The antibody Fv studied here covers a surface of a leucine-rich repeat domain-containing protein made up of strands, adjoining loops and helical segments. Aliphatic and aromatic side chains lie among acidic ones on the strands, while the helices present a phenylalanine and several small polar residues. All structures and outcomes come from computation, and no affinity has been measured.

Target sequence: MKNLLVLIVGCLMVNQTYAQWTAVTDPNFEAFLEANGMGDGIPNNGQVLTANIENVTVLDLPSSAEVSDLTGIEDFSALEFLDFSANNVASVDLSQNTALHFTS

Starting Fv sequence: VH: EVQLVQSGAEVKKPGESLNISCKASGYYFDVRYFAWVRQLPGKGLEWMGIIYLEDSETRYSPSFQGQVTISADKSISTAYLQWRSLKASDSAVYYCARFLFRISLFYLWGRGTLVTVSS VL: QSVLTQPPSVSGAPGQRVTISCAGSSSDLGEDTEVYWYQQLPGTAPKLLIYGNDIRRSGVPDRFSGSKSGTSASLAITGLQAEDEADYYCQSRGDSPNNLAVFGTGTKVTVL

Structure prediction before any mutation:
Amino acid sequence: MKNLLVLIVGCLMVNQTYAQWTAVTDPNFEAFLEANGMGDGIPNNGQVLTANIENVTVLDLPSSAEVSDLTGIEDFSALEFLDFSANNVASVDLSQNTALHFTS
Amino acid sequence: EVQLVQSGAEVKKPGESLNISCKASGYYFDVRYFAWVRQLPGKGLEWMGIIYLEDSETRYSPSFQGQVTISADKSISTAYLQWRSLKASDSAVYYCARFLFRISLFYLWGRGTLVTVSS
Amino acid sequence: QSVLTQPPSVSGAPGQRVTISCAGSSSDLGEDTEVYWYQQLPGTAPKLLIYGNDIRRSGVPDRFSGSKSGTSASLAITGLQAEDEADYYCQSRGDSPNNLAVFGTGTKVTVL
């Protein structure tokens, strides 16, 4: 009983201290976001802070980013402009990007 | 928030050199293009050139080719506009802007740098 | 550098509607070319208002609207307010590497 209560309290405290995060499965996409102030400051951990991307309105990916998978883009809720034409992205789900007006 | 911070106003004489700067500060998310735009007193806007920050590749408007030098230092997210020898006709406000090359959109502007060239 | 033609000035009383025309050649403002609009308040930098002919930038009031037909575009301001007194520039993408952007001549809006 006492040990179970401590574990429950520990889980709640951990949950209360975590910010919202966005999974980013392509390490090249994560590296681009980290290099441009949109990451969580921890390279190559498969995630970025949602707070650092949710107000981004323009995302213009250079060919040097070498992005193949835009998973995580769904949390760019303010995105108006997206250009990934210089990259090798086969498919992308933009159904959550309701502010988007230009995609290439 | 993303801002373009331009260097301060300049008062110069003809024949002097000048280097003005534009720094992207705060949160930013693309490194592709800065543009320079001139506004002569009482006149409209004229694009001067663009620079790709990543590799410093530049493209000039024909009217400005050979008249100015555009350069960048990506390590500090800064673009530069440089004159070797100023003329009185260079008196203007010079804006930097973030530029979406594919659609030619100037989506974020600096406050401008006033350059006054007079004897 | 080529330019798009705008009237030098337009005026209206508070609450009225004003329109600003923007016209160009087919090479500067063709049927497939989009028009953008910038507001320049006195003593300040230009600010993007409208892109893609008729899409308001985030934070721009809905009293600003854009339209385009052929080689001609228009910006409308309804419910005119004193704070709308500014210079307005249209802009298109040019059709060549030497003509990436074509700005309009600018229109001063005066609120009476």

Numbering is sequential along each chain. Each variant is built on and compared with the template, the best design up to that point.

## Light-chain R57I

The mutation R57I, in CDR-L2, underperforms the template in silico by a wide margin. The arginine forms a salt bridge with target E80, and with isoleucine the complex cannot be modelled reliably. A branched hydrocarbon is probably a poor neighbour for this acidic part of the surface.

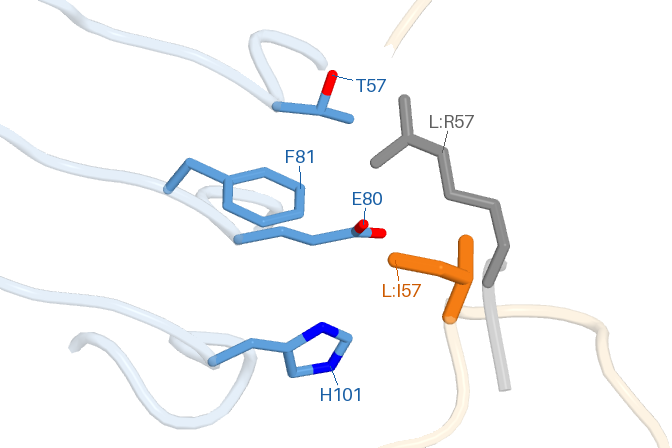
Light-chain R57I near target T57, E80, F81 and H101, with the old side chain in gray, the new one in orange and target residues in blue. Dashes in these pictures mark polar contacts in a single prediction; some don't hold up in repeat predictions, and the text doesn't count them.

## Heavy-chain Y52F and Y107T

Together, Y52F in CDR-H2 and Y107T in CDR-H3 match the template in silico and are not kept. Y52 only grazes target P62, Y107 rests against target V58, and neither replacement makes a lasting contact. Heavy-chain R98 now packs on V58, which may offset the missing ring.

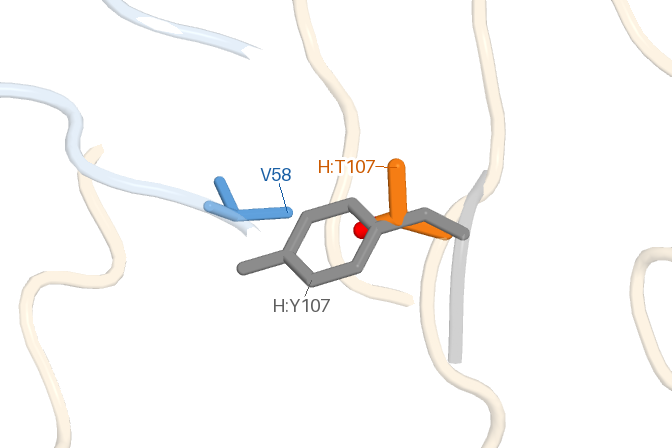
Heavy-chain Y107T beside target V58.

## Heavy-chain I103Y

With I103Y in CDR-H3, computed performance is essentially unchanged, and the template stays. Tyrosine keeps the isoleucine's packing against target F81 and F102 and adds a hydrogen bond to target S104, so this aromatic patch seems to accept either kind of side chain. Light-chain Y51 and R57 lose their polar contacts with target E80 at no net cost, suggesting that the salt bridge alone does not explain the R57I result.

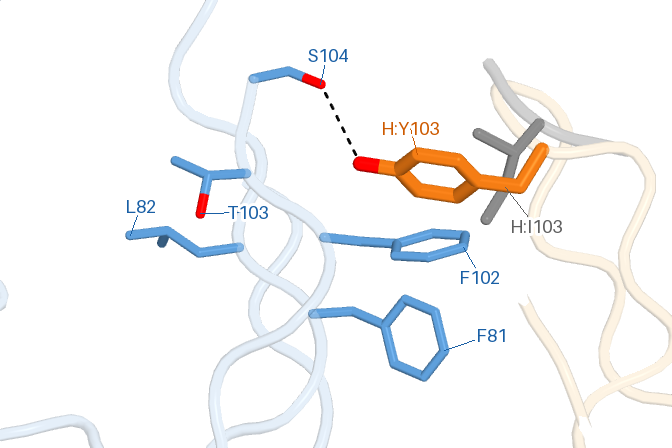
Heavy-chain I103Y with target F81, F102 and S104.

## Heavy-chain E54N and R102Q

Pairing E54N in CDR-H2 with R102Q in CDR-H3 gives a variant that severely underperforms in silico. In the template, E54 brushes target S64 and R102 lies against target F102. Both mutations replace a charge with a neutral amide, but no dependable model emerges and their effects cannot be separated.

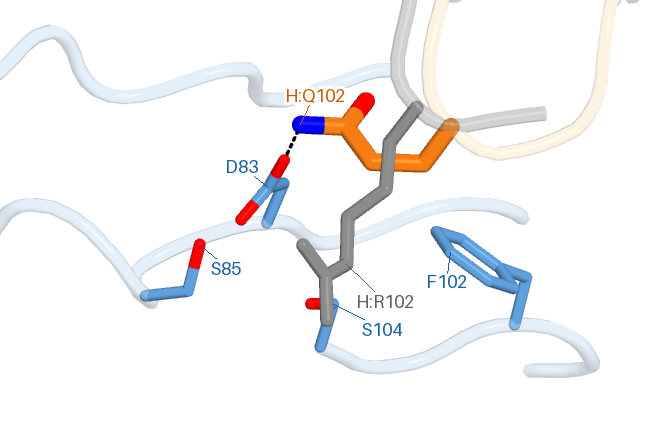
Heavy-chain R102Q near target D83, S85, F102 and S104.

## Heavy-chain L100S

The CDR-H3 variant L100S greatly underperforms in silico. Leucine packs against target V58, D60 and F81, whereas the serine variant finds no convincing position on the target. A small hydroxyl side chain presumably cannot cover the nonpolar surface between the valine and the phenylalanine.

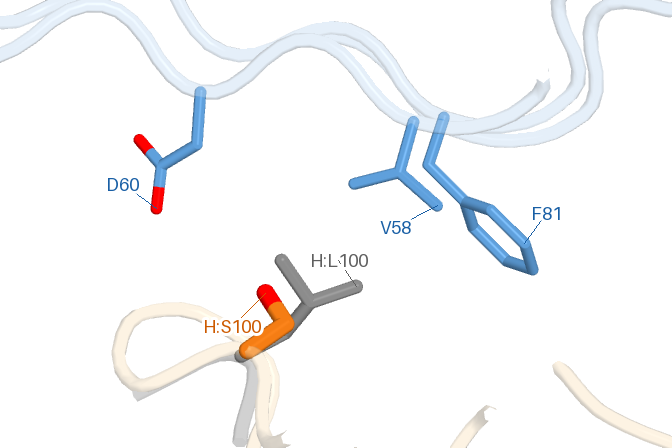
Heavy-chain L100S with target V58, D60 and F81.

## Heavy-chain V31T

V31T, in CDR-H1, performs on a par with the template in silico and is set aside. Valine makes only glancing contact with target N36, and threonine is just as marginal at target P62. The two side chains are similar in shape, and so peripheral a position appears indifferent to the added hydroxyl.

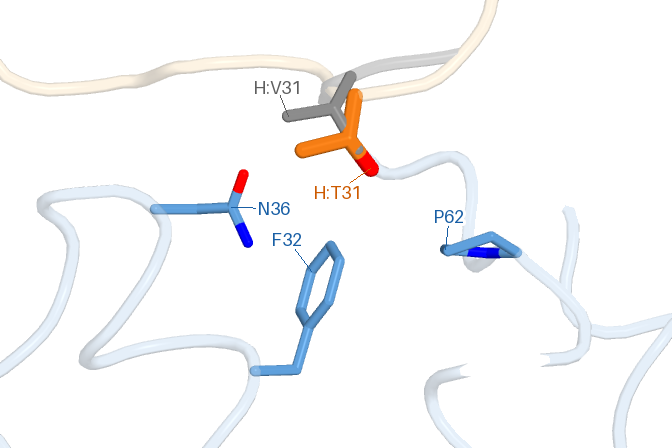
Heavy-chain V31T near target F32, N36 and P62.

## Heavy-chain R32Y

Introducing R32Y into CDR-H1 makes the design underperform in silico. The arginine forms salt bridges with target D60 and D83, hydrogen-bonds to the backbone of target L61, and packs on D60 and P62. Tyrosine leaves the docking uncertain, probably because a neutral ring cannot satisfy two carboxylates as a guanidinium group can.

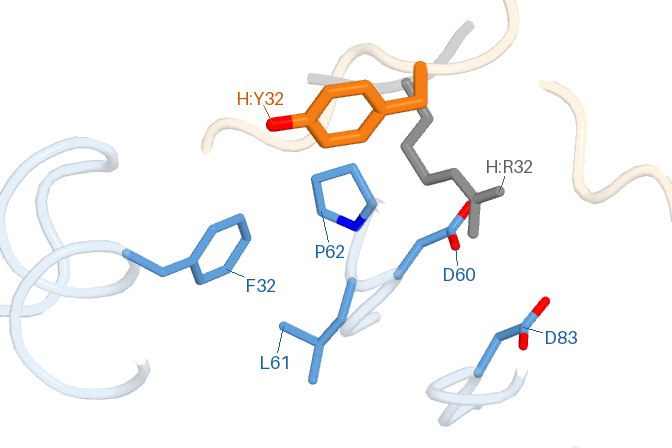
Heavy-chain R32Y with target D60, L61, P62 and D83.

## Heavy-chain D30F

The CDR-H1 mutation D30F outperforms the template in silico and is carried forward. The aspartate sits against target D60, placing like charges together, while phenylalanine packs on target F32, N36 and P62. The gain plausibly combines relief of that repulsion with burial of a ring against aromatic and proline surfaces. Elsewhere, heavy-chain R98 gains contact with target V58, and light-chain R57 loses its salt bridge.

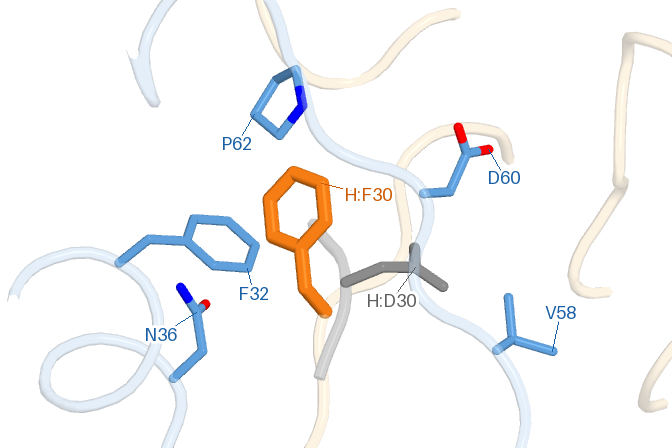
Heavy-chain D30F with target F32, N36, D60 and P62.

## Heavy-chain R98I

R98I, at the base of CDR-H3, is neutral in silico and is not retained. The arginine packs on target V58, but the shorter isoleucine has no persistent contact. Heavy-chain F29 meets V58 instead, and heavy-chain Y28 gains a backbone hydrogen bond with target N36, which may make up the difference.

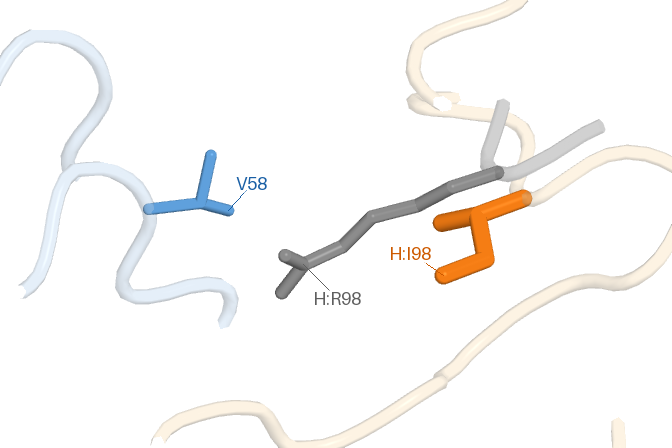
Heavy-chain R98I beside target V58.

## Heavy-chain F29L and L100A

A variant carrying F29L in CDR-H1 and L100A in CDR-H3 underperforms markedly in silico. In the current template, F29 makes a backbone-to-backbone hydrogen bond with target N36, and L100 packs on target V58 and F81. The variant yields no trustworthy complex. Shortening L100 is a plausible cause, given L100S, although a contribution from F29L cannot be excluded.

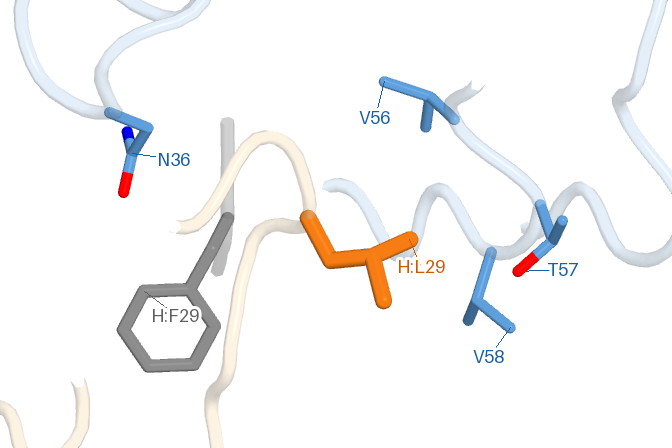
Heavy-chain F29L near target N36, V56 and V58.

## Heavy-chain R102S

With R102S in CDR-H3, the design outperforms the template in silico and replaces it. The arginine had acquired a salt bridge with target D83 and hydrogen bonds to target S85 and S104, alongside its packing on target F102. Serine merely skims target F81 and D83, so the local contacts do not explain the gain. Heavy-chain R32 does add packing on target L61 and P62, perhaps settling better without a second cation near D83.

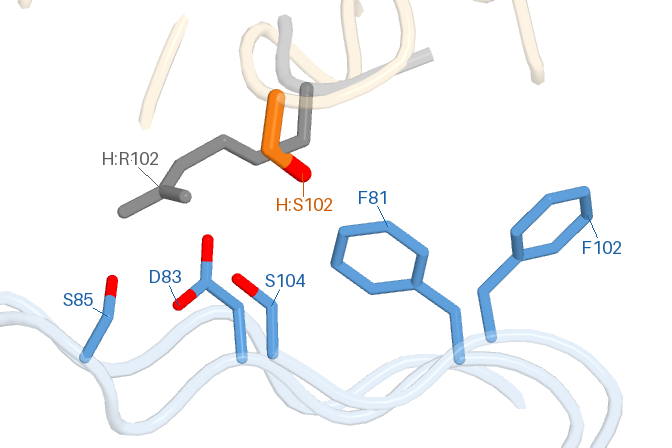
Heavy-chain R102S with target F81, D83, S85, F102 and S104.

## Heavy-chain F30N

The CDR-H1 variant F30N underperforms in silico. The ring's packing on target F32, N36 and P62 shrinks to a slight touch of N36, and heavy-chain R32 loses its salt bridge to target D60 and its contacts with target L61. Since asparagine is uncharged, the benefit of F30 seems to involve the ring itself, beyond removal of the original acid.

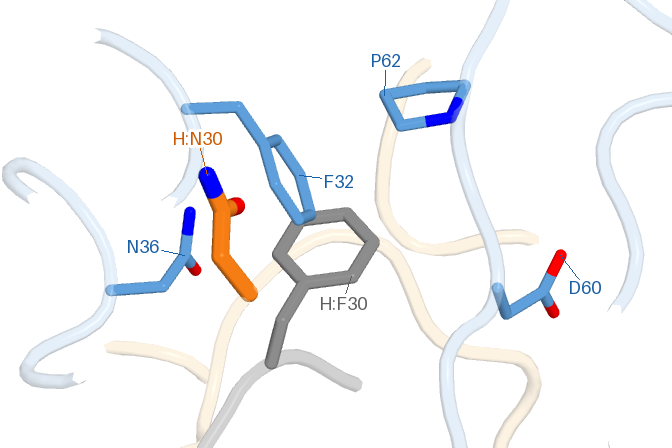
Heavy-chain F30N with target F32, N36, D60 and P62.

## Heavy-chain Y28S

On its own, Y28S in CDR-H1 underperforms the template substantially in silico. Tyrosine lies across target G37, M38, N52 and V56, while serine holds no steady contact. Heavy-chain R98 and L100 also leave target V58, and heavy-chain L105 and light-chain Y51 gain packing on target F81. In this template, removing the ring appears to let the Fv shift into a less favourable position.

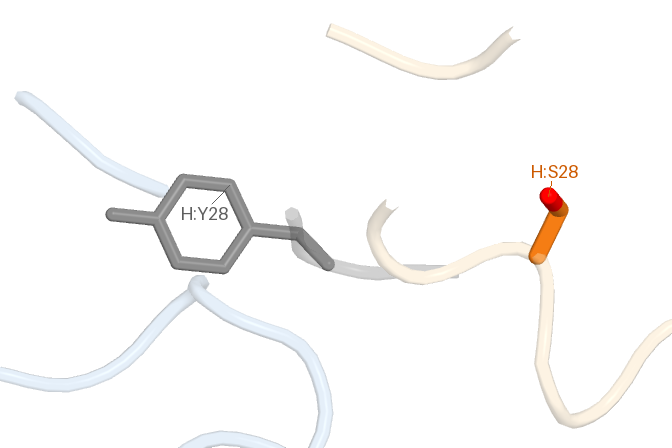
Heavy-chain Y28S, with the old binder laid onto the new pose and no target residue close enough to be drawn.

## Heavy-chain F30N and S102K

Combined, F30N and S102K underperform in silico. Here the asparagine packs on target F32 and D60 and hydrogen-bonds to the D60 backbone. Lysine recovers the former arginine's contacts, including the salt bridge with target D83 and hydrogen bonds to target S85 and S104, while heavy-chain R32 loses its hold on target L61. The added polar contacts do not rescue F30N, though the lysine's own effect is not isolated.

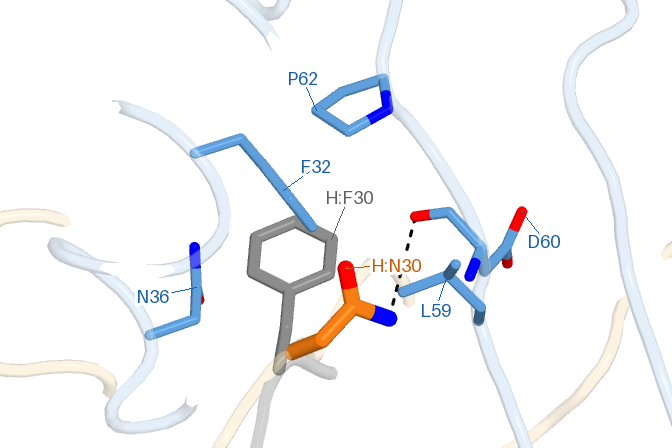
Heavy-chain F30N near target F32, N36, D60 and P62.

## Heavy-chain Y28S and S102K

The double mutant Y28S and S102K underperforms by a large margin in silico. S28 trades the tyrosine's broad packing for a backbone hydrogen bond with target N36, and K102 again engages target D83, S85 and S104. Heavy-chain R32 loses its hydrogen bond to target L61, and heavy-chain E54 its bond to target S64. The outcome resembles that of Y28S alone, so lysine offers no evident compensation.

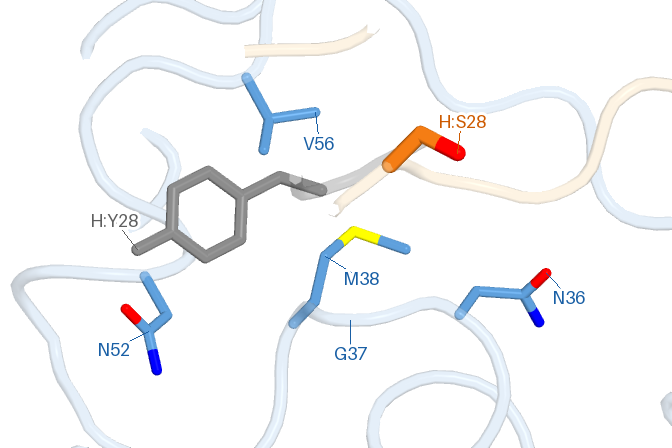
Heavy-chain Y28S with target N36, G37, M38, N52 and V56.

## Heavy-chain F29S

F29S in CDR-H1 leaves performance in silico about level, and phenylalanine is kept. The backbone hydrogen bond with target N36 gives way to a faint contact with the same residue. The ring seems to contribute little in this template, which strengthens the suspicion that L100A drove the earlier decline with F29L.

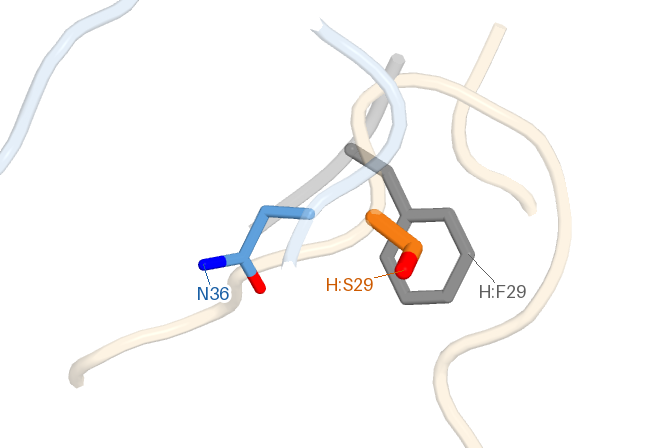
Heavy-chain F29S beside target N36.

## Heavy-chain Y28S and Y107W

Y28S together with Y107W outperforms the template in silico, and both mutations are adopted. S28 only lightly touches target N36, G37, M38 and V56. In CDR-H3, Y107 hydrogen-bonds to target T57 and E80 and packs on target V58, whereas W107 packs on both V58 and E80. Because Y28S alone does so poorly on the same template, tryptophan accounts for the reversal, perhaps because its larger ring steadies the Fv over V58. The contacts do not fully explain so large a swing, and Y107W is never tested with Y28 in place.

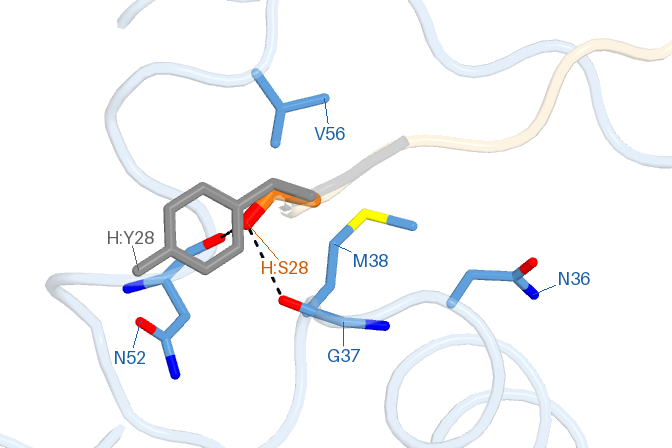
Heavy-chain Y28S near target N36, G37, M38, N52 and V56.

## The final design and the preferences of the target

This last variant is the best overall. It carries heavy-chain Y28S, D30F, R102S and Y107W, far outperforms the starting Fv in silico, and has a confidently predicted interface.

Final Fv sequence: VH: EVQLVQSGAEVKKPGESLNISCKASGYSFFVRYFAWVRQLPGKGLEWMGIIYLEDSETRYSPSFQGQVTISADKSISTAYLQWRSLKASDSAVYYCARFLFSISLFWLWGRGTLVTVSS VL: QSVLTQPPSVSGAPGQRVTISCAGSSSDLGEDTEVYWYQQLPGTAPKLLIYGNDIRRSGVPDRFSGSKSGTSASLAITGLQAEDEADYYCQSRGDSPNNLAVFGTGTKVTVL

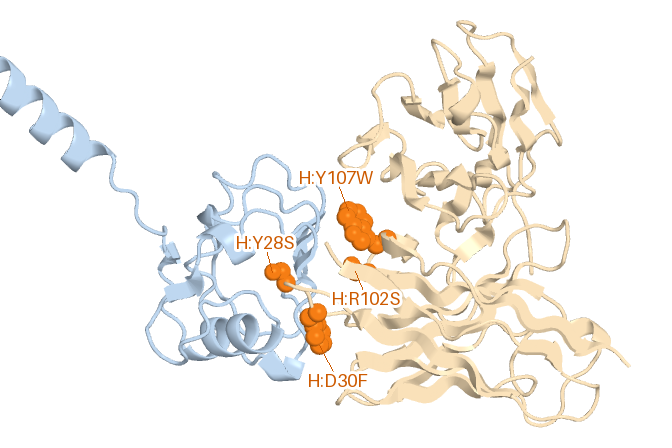
The whole final complex, with the target in pale blue, the binder in pale orange and side chains that differ from the start as orange spheres.

The predictions favour an interface carried mainly by CDR-H1 and CDR-H3. On the heavy chain, they call for an aromatic ring at position 30 against target F32, N36 and P62, an arginine at 32 between target D60 and D83, and a leucine-sized hydrophobic residue at 100 over target V58 and F81. Isoleucine or tyrosine at 103 suits target F81 and F102, and serine is preferred to arginine at 102. Tryptophan at 107, against target V58 and E80, is favoured in combination with serine at 28, while heavy-chain positions 29, 31 and 98 tolerate the single mutations tried. On the light chain, Y51 and I55 rest on target H101, and arginine is preferred to isoleucine at 57, although its salt bridge does not persist.

The predictions weigh against aspartate or asparagine at heavy-chain 30, removing the charge at 32, shrinking 100, and stripping the ring from 28 without tryptophan at 107. They also give no reason to place a second cation beside target D83, however many polar contacts it appears to make.